# Substitutions in a nanobody against Drosophilinae lysozyme

Target, lysozyme from Drosophilinae: MFRLLVNLASLWLLLNCISSYEVANKPVTEDCLDCLCETMSGCNSSAICVNGACGIFRITWGYWVQAGQLTLSKDTALSDDAFTNCVNDPYCAANTVQNYMYKHGQDCNNDEVIDCLDFGALHKLGNLKCRDELPYIFQKVFQRCLKAKQRQAEETVTKLIEETST

Starting nanobody, numbered sequentially along the chain: EVQLQESGGGLVQAGGSLRLSCAASGRTSSIKVMGWFRQAPGKEREFVAEIRIKGGETYYADSVKGRFTISRDNAKNTVYLQMNSLKPEDTAVYYCAASTSYFGPFDYWGQGTQVTVSS

Backbone model:
């Protein structure tokens, strides 16, 4: 009995760790989130609702519904302002983006990888049209941001190598 | 390269107040978020508060909401933590932190300042 209880508790912890390990919950990297908000709004926290799109990610009501209707802790999905309160909050909005990309993530550019380029297309064009051509300005700003993030990461690695090579 | 320097820590009686300061220097134009963390002996470092440099939005841990206020000096690359209604459980080393990313980790840390709240 004692050994069996320990084994069941260990299995329960492993199962919970496996189900709590949700690569699918947050498929979007922090650098990708930065570039999404930079491209959509300049990551401007004071951006409010314009033409039905709200917050630093310019999230619409339909997008929010498809992402599972996340709310701030003070709201429920039935609260009158649940949508706007969530998507105007940068962290609730970022989690809404994460859930959207978890549910609808797909290879939009036909390169056999699901990554930030696909998340950009999904975010801008929606899950049904993400294979369509991105608007030129969106693509230019988005890819420039991603390139700057990659250059910054490469500079960090170079500095670490130089410091360890002395 | 961002350097952070905390000041304002010390000993205070329960119910008292302290104001911490964090001065940023170096490549400060790249900073997107600044914040405060704390670490009590034998505990993991925990989030206290943050402020977004663009827009000025603030966020707090539940344990400090209504008692602590993070703010920023408009001109000085300095953030403050006003700590009111202090409790013995607020005793910790307080660290200033900065990020060059809106959603990324805090990469820059101060050396920490001790806050001790006596009963």

All structures and binding outcomes here were computed, and none was measured.

1. Changing the binder's E to R at position 57 and F to L at position 103 was a large loss for predicted binding against the starting design, the first baseline. In CDR2, E57 had rested on target S45 and P90. In CDR3, F103 had nestled among target L33, D34, I56, F57, P90, Y91 and A94. The candidate could not be placed reliably, perhaps because leucine filled that largely hydrophobic pocket less well.

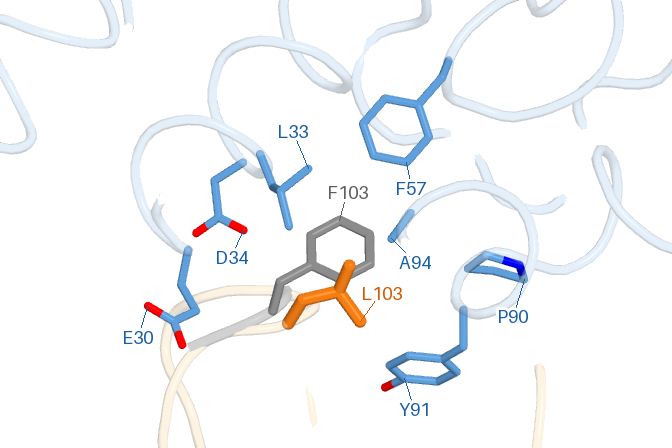
F to L at position 103, overlaid on the earlier pose near target L33, F57 and Y91, with the old side chain gray, the new one orange and target residues blue. The close-ups each come from a single predicted structure, whose polar contacts are dashed; a bond that most other predictions lack is treated as absent in the text.

2. Due to R to I at position 52 and Y to D at position 59, both in CDR2, the modelled interaction was severely undermined. Both original residues had touched target P90, with R52 hydrogen-bonding to target Y91 and Y59 leaning against it. No dependable pose emerged. Isoleucine cannot make that side-chain bond, and aspartate may have been repelled by target D89.

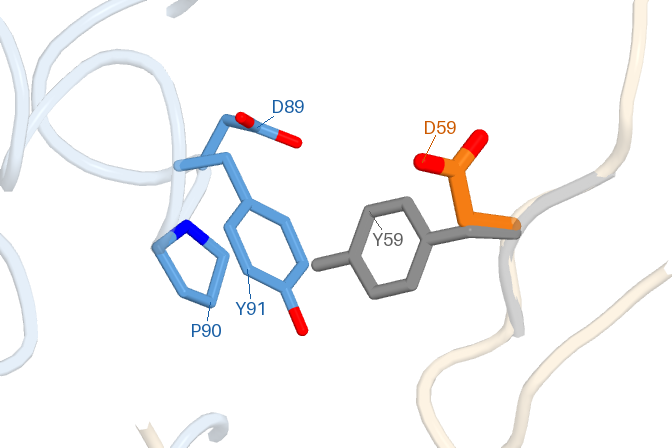
Y to D at position 59, overlaid on the earlier pose beside target D89, P90 and Y91.

3. With E to I at position 50 and R to W at position 52 in place, the binder was predicted to outbind the baseline. I50 gave up glutamate's hydrogen bond to target Y91 but lay against target W12 and Y91. W52 kept arginine's contact with target P90 and bond to Y91, and also reached target S45 and I56. Its broad indole plausibly suited this partly nonpolar surface while still offering a hydrogen-bond donor. Binder E57 gained a backbone bond to S45, and this candidate became the baseline.

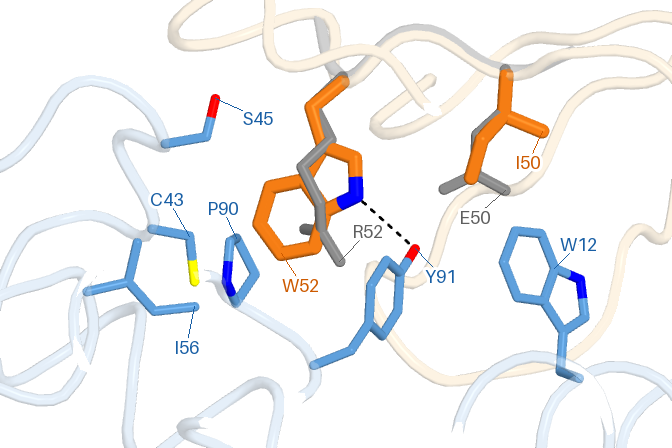
R to W at position 52 and E to I at position 50 near target W12, I56, P90 and Y91, with the old binder overlaid on the new pose.

4. G to R at position 56 with F to M at position 103 was a heavy loss for computed binding. The backbone of binder G56 had bonded to target S45, while F103 occupied its pocket. The resulting pose was uncertain. Arginine may have crowded the CDR2 turn, or flexible methionine may have been a poor replacement for a flat ring.

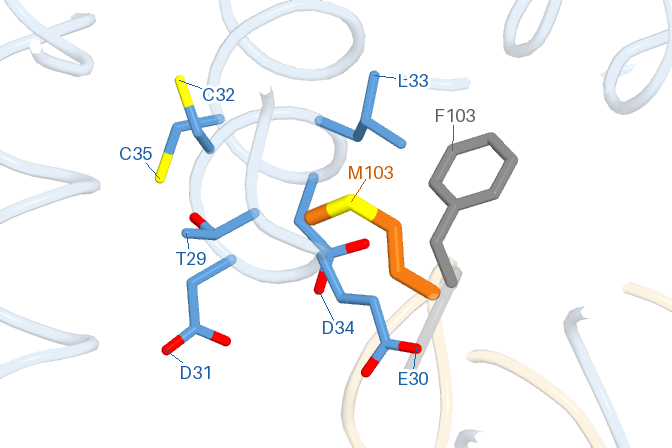
F to M at position 103, overlaid on the earlier pose near target E30, L33 and D34.

5. Due to S to P at position 101 and Y to F at position 102, the predicted interaction was greatly weakened. In CDR3, S101 and the backbone of Y102 had hydrogen-bonded to target D34, and Y102 had also touched target C43. The candidate found no convincing placement. Both substitutions removed hydroxyls, and proline may have distorted the backbone facing D34.

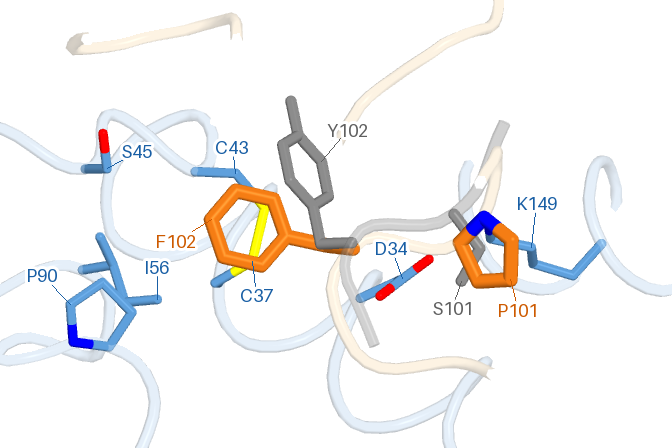
S to P at position 101 and Y to F at position 102 near target D34, C37 and C43.

6. With K to F at position 32 and W to R at position 52, the binder was expected to fall far short of the baseline. K32, in CDR1, had made no lasting target contact, whereas W52 had spanned target S45, I56, P90 and Y91. Losing the indole might explain the unresolved pose, although the starting design had accommodated arginine there.

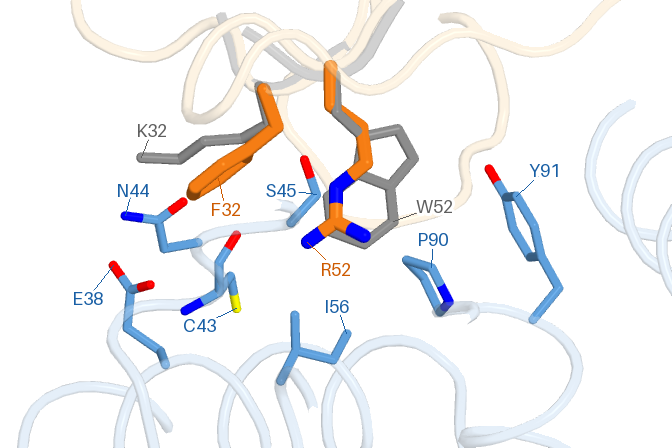
W to R at position 52 and K to F at position 32, overlaid on the earlier pose with target S45, I56, P90 and Y91.

7. G to L at position 55 with Y to R at position 59 was a loss for predicted binding. L55 settled against target N44, which glycine had only grazed. R59 replaced tyrosine's hydrogen bond to target D89 with a salt bridge and still touched target Y91. However, the pose shifted. Binder Y102 gained a bond to target E38 and binder E57 met target P90, but binder W52, K54 and E57 each lost an interaction with target S45, which may have outweighed the gains.

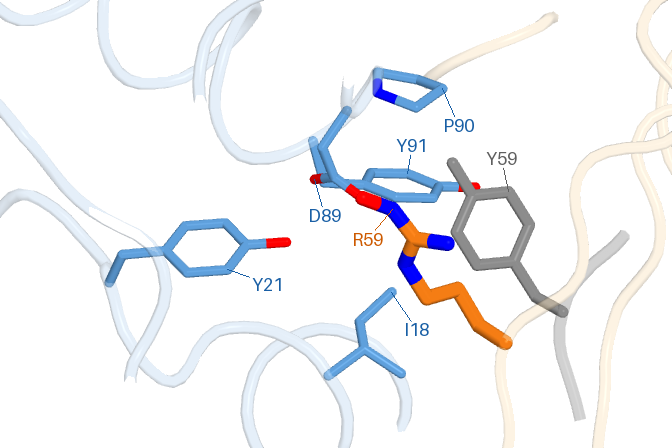
Y to R at position 59 beside target D89, P90 and Y91.

8. Due to G to N at position 55 and G to H at position 104, the computed interaction was badly undermined. G55 had skimmed target N44, S45 and S46, and G104 had skimmed target E30. Such light contacts did not explain the lack of a reliable pose, though the loops may have needed glycine's small size or flexibility.

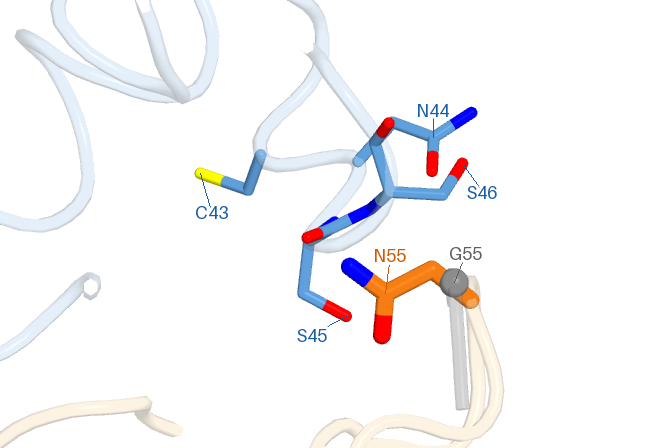
G to N at position 55, overlaid on the earlier pose near target N44, S45 and S46.

9. With W to R at position 52 and Y to E at position 102, the binder was predicted to trail the baseline widely. The candidate lacked both the indole against target I56 and P90 and the ring against target D34 and C43, and could not be positioned with confidence. Glutamate may also have been repelled by the acidic D34.

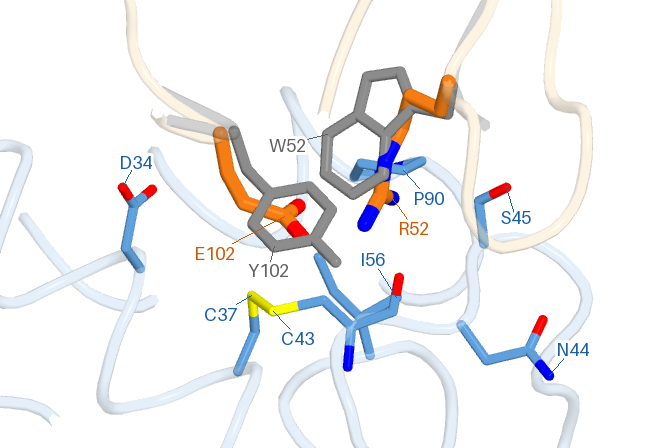
W to R at position 52 and Y to E at position 102, overlaid on the earlier pose near target D34, C43 and P90.

10. Y to F at position 102 with F to W at position 103 was a large loss for modelled binding, with no trustworthy pose. Both residues stayed aromatic, so that property alone was not enough. Tryptophan may have been too bulky for the space among target L33, I56, F57 and A94, or the hydroxyl of binder Y102 may have mattered.

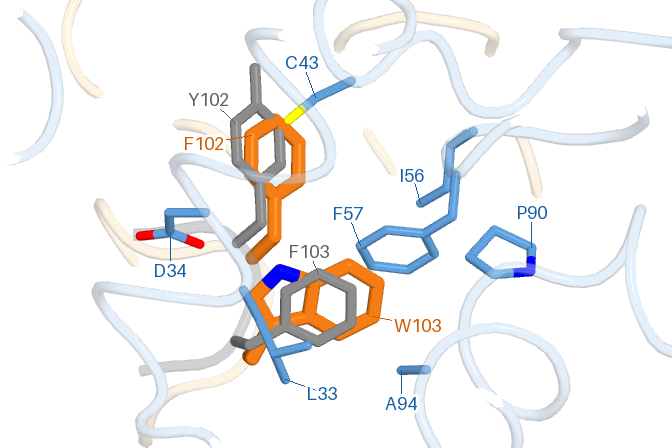
Y to F at position 102 and F to W at position 103 near target L33, D34, F57 and A94.

11. Due to F to Y at position 103 and P to I at position 105, the predicted interaction suffered severely, and the pose became uncertain. Tyrosine would have brought a hydroxyl into the largely nonpolar pocket of binder F103. P105 had only brushed target E30, but its rigidity may have helped shape CDR3.

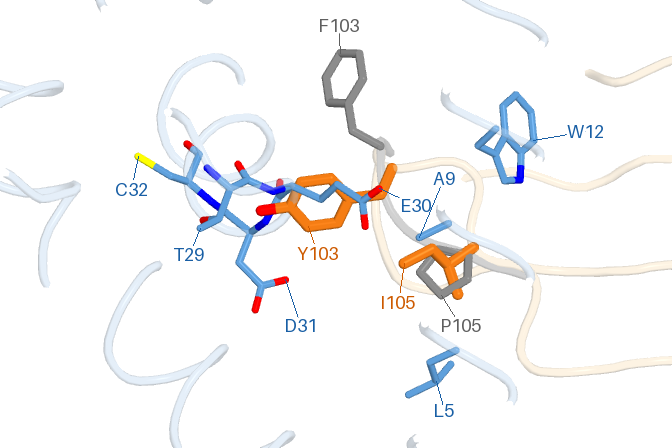
F to Y at position 103 and P to I at position 105, overlaid on the earlier pose near target W12, T29 and E30.

12. With I to V at position 50 and Y to I at position 102, the binder was predicted to underperform the baseline. The pose shifted, and the shorter V50 touched target L11 instead of W12 and Y91. I102 kept the backbone bond to target D34 and the contact with target C43, but no longer lay against D34. A new backbone bond from binder G55 to target S46 apparently did not make up for the reduced packing.

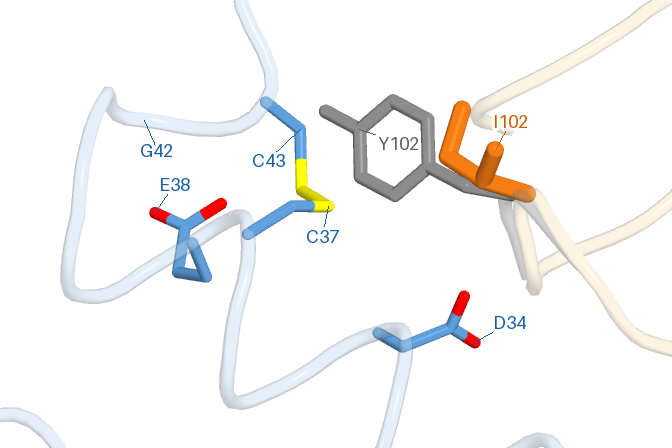
Y to I at position 102 near target D34, E38 and C43.

13. E to K at position 57 with F to S at position 103 was a steep loss for computed binding. Lysine might have relieved the like-charge pairing of binder E57 with target D89, but no credible pose remained to show it. Small, polar serine would probably have left the pocket at target L33, F57 and Y91 mostly empty.

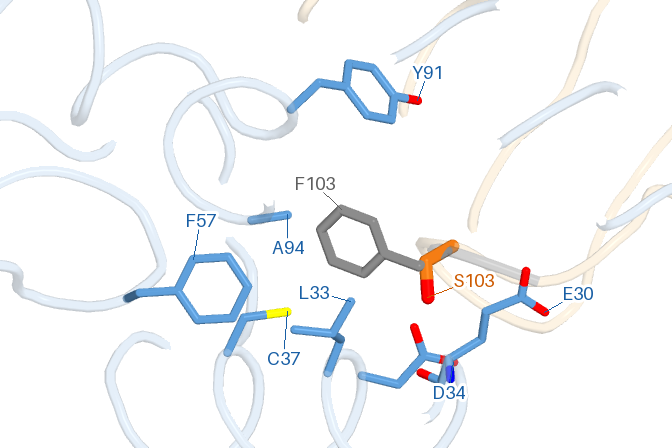
F to S at position 103, overlaid on the earlier pose near target L33, F57, Y91 and A94.

14. Due to Y to V at position 102 and F to M at position 103, the modelled interaction was deeply undermined, leaving the placement unclear. Both rings had rested on target D34 while their backbones bonded to it. Aliphatic side chains perhaps held this stretch of CDR3 less firmly.

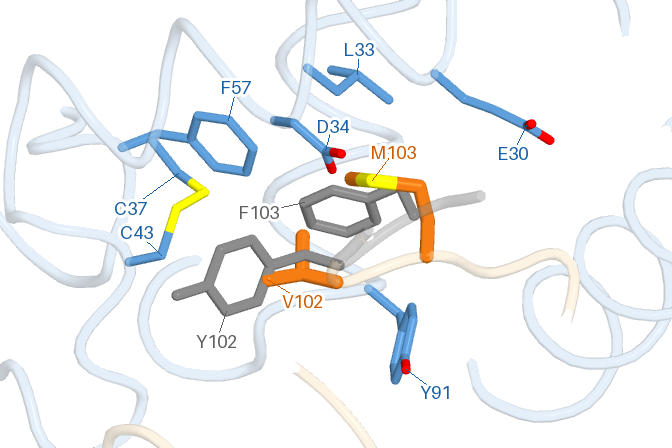
Y to V at position 102 and F to M at position 103, overlaid on the earlier pose near target D34, C43 and F57.

15. With K to R at position 54 and P to N at position 105, the binder was expected to lag far behind the baseline. Like lysine, R54 bonded to the backbone of target G42 and touched target N44, but it lost a backbone-to-backbone bond with target S45. N105 only grazed target V6, N7 and E30. These modest differences did not account for so large a drop.

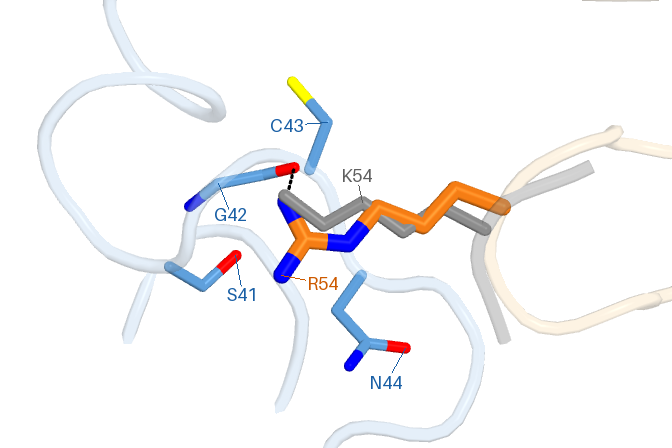
K to R at position 54 beside target G42, C43 and N44.

16. I to E at position 50 with E to T at position 57 was a gain for predicted binding. E50 left target W12 and restored its hydrogen bond to target Y91. T57 kept the backbone bond to target S45 and added side-chain bonds to that serine, including its backbone. A short, neutral hydroxyl side chain plausibly fitted better here, and it removed the negative charge near target D89. Although binder S101 lost its bond to target D34, this candidate became the baseline.

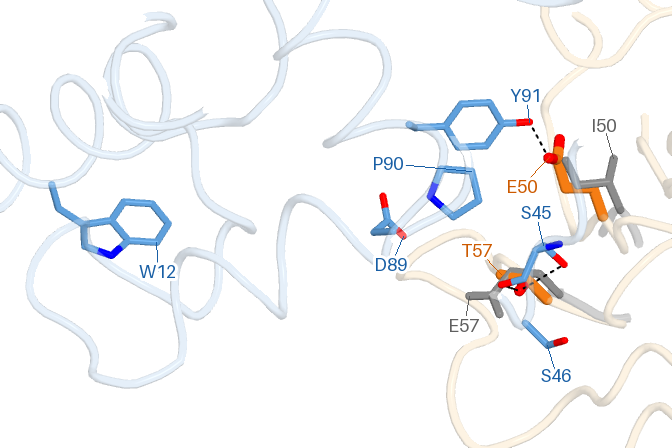
I to E at position 50 and E to T at position 57 near target S45, D89 and Y91.

17. Due to G to K at position 55 and G to A at position 104, the predicted interaction was sharply weakened, with no reliable pose. The glycines had sat lightly against the target's N44 to S46 loop and E30, respectively. As in candidate 8, added side chains may have crowded or strained the binder's loops.

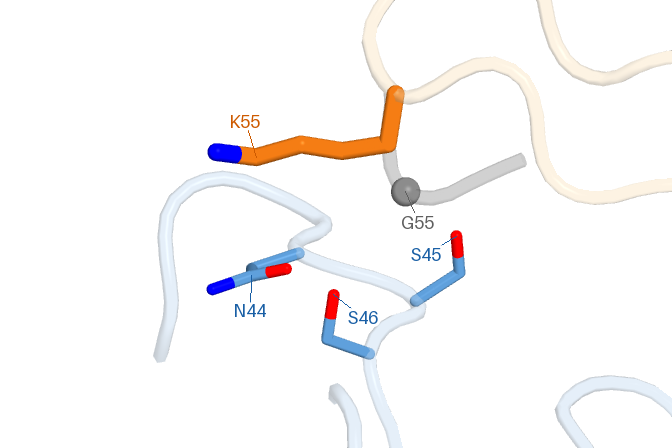
G to K at position 55 near target N44, S45 and S46.

18. With K to S at position 54 and G to S at position 56, the binder was predicted to bind far less well than the baseline. S54 kept a backbone bond to target S45 but lost lysine's interactions with target G42 and N44 and its bond to the S45 backbone. S56, like glycine, merely brushed S45. Serine was probably too short to stand in for lysine.

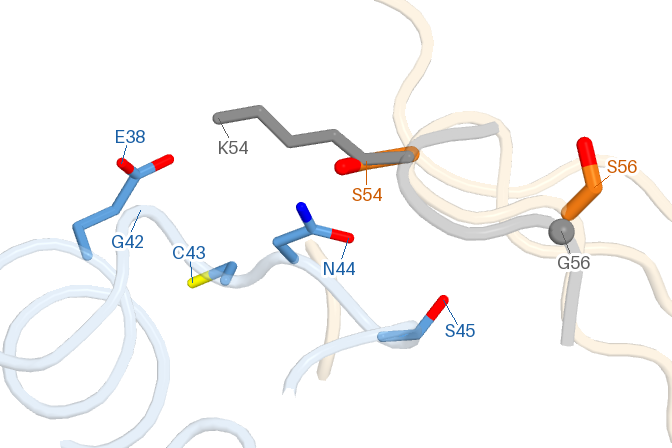
K to S at position 54 and G to S at position 56 near target G42, N44 and S45.

Candidate 16 was the best overall, with predicted binding far better than the starting design's and a moderately confident modelled interface. Its net substitutions were R to W at position 52 and E to T at position 57.

Final nanobody: EVQLQESGGGLVQAGGSLRLSCAASGRTSSIKVMGWFRQAPGKEREFVAEIWIKGGTTYYADSVKGRFTISRDNAKNTVYLQMNSLKPEDTAVYYCAASTSYFGPFDYWGQGTQVTVSS

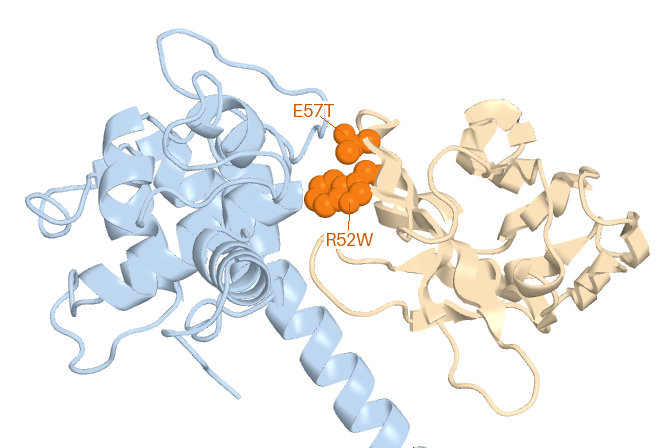
The whole final complex, with the target pale blue, the binder pale orange and side chains differing from the start as orange spheres.

The predictions favored an interface carried by CDR2 and CDR3, although substitutions always came in pairs, so individual preferences remain inferences. In CDR3, they favored phenylalanine at 103 in the pocket of target L33, I56, F57, Y91 and A94, and tyrosine at 102 against target C43 and bonded to target E38, with both backbones bonded to target D34. In CDR2, they favored a broad, hydrogen-bonding tryptophan at 52 across target I56, P90 and Y91, and tyrosine at 59 beside target D89 and Y91. Around these, they favored lysine at 54 reaching target G42, neutral threonine at 57 bonded to target S45, and glutamate at 50 bonded to Y91, though isoleucine also served there.

The predictions argued against replacing binder Y102 or F103, even conservatively, and against acidic side chains near target D34 or D89. They also disfavored disturbing the contacts with target S45 or giving up the binder's glycines at 55, 56 and 104 or its proline at 105.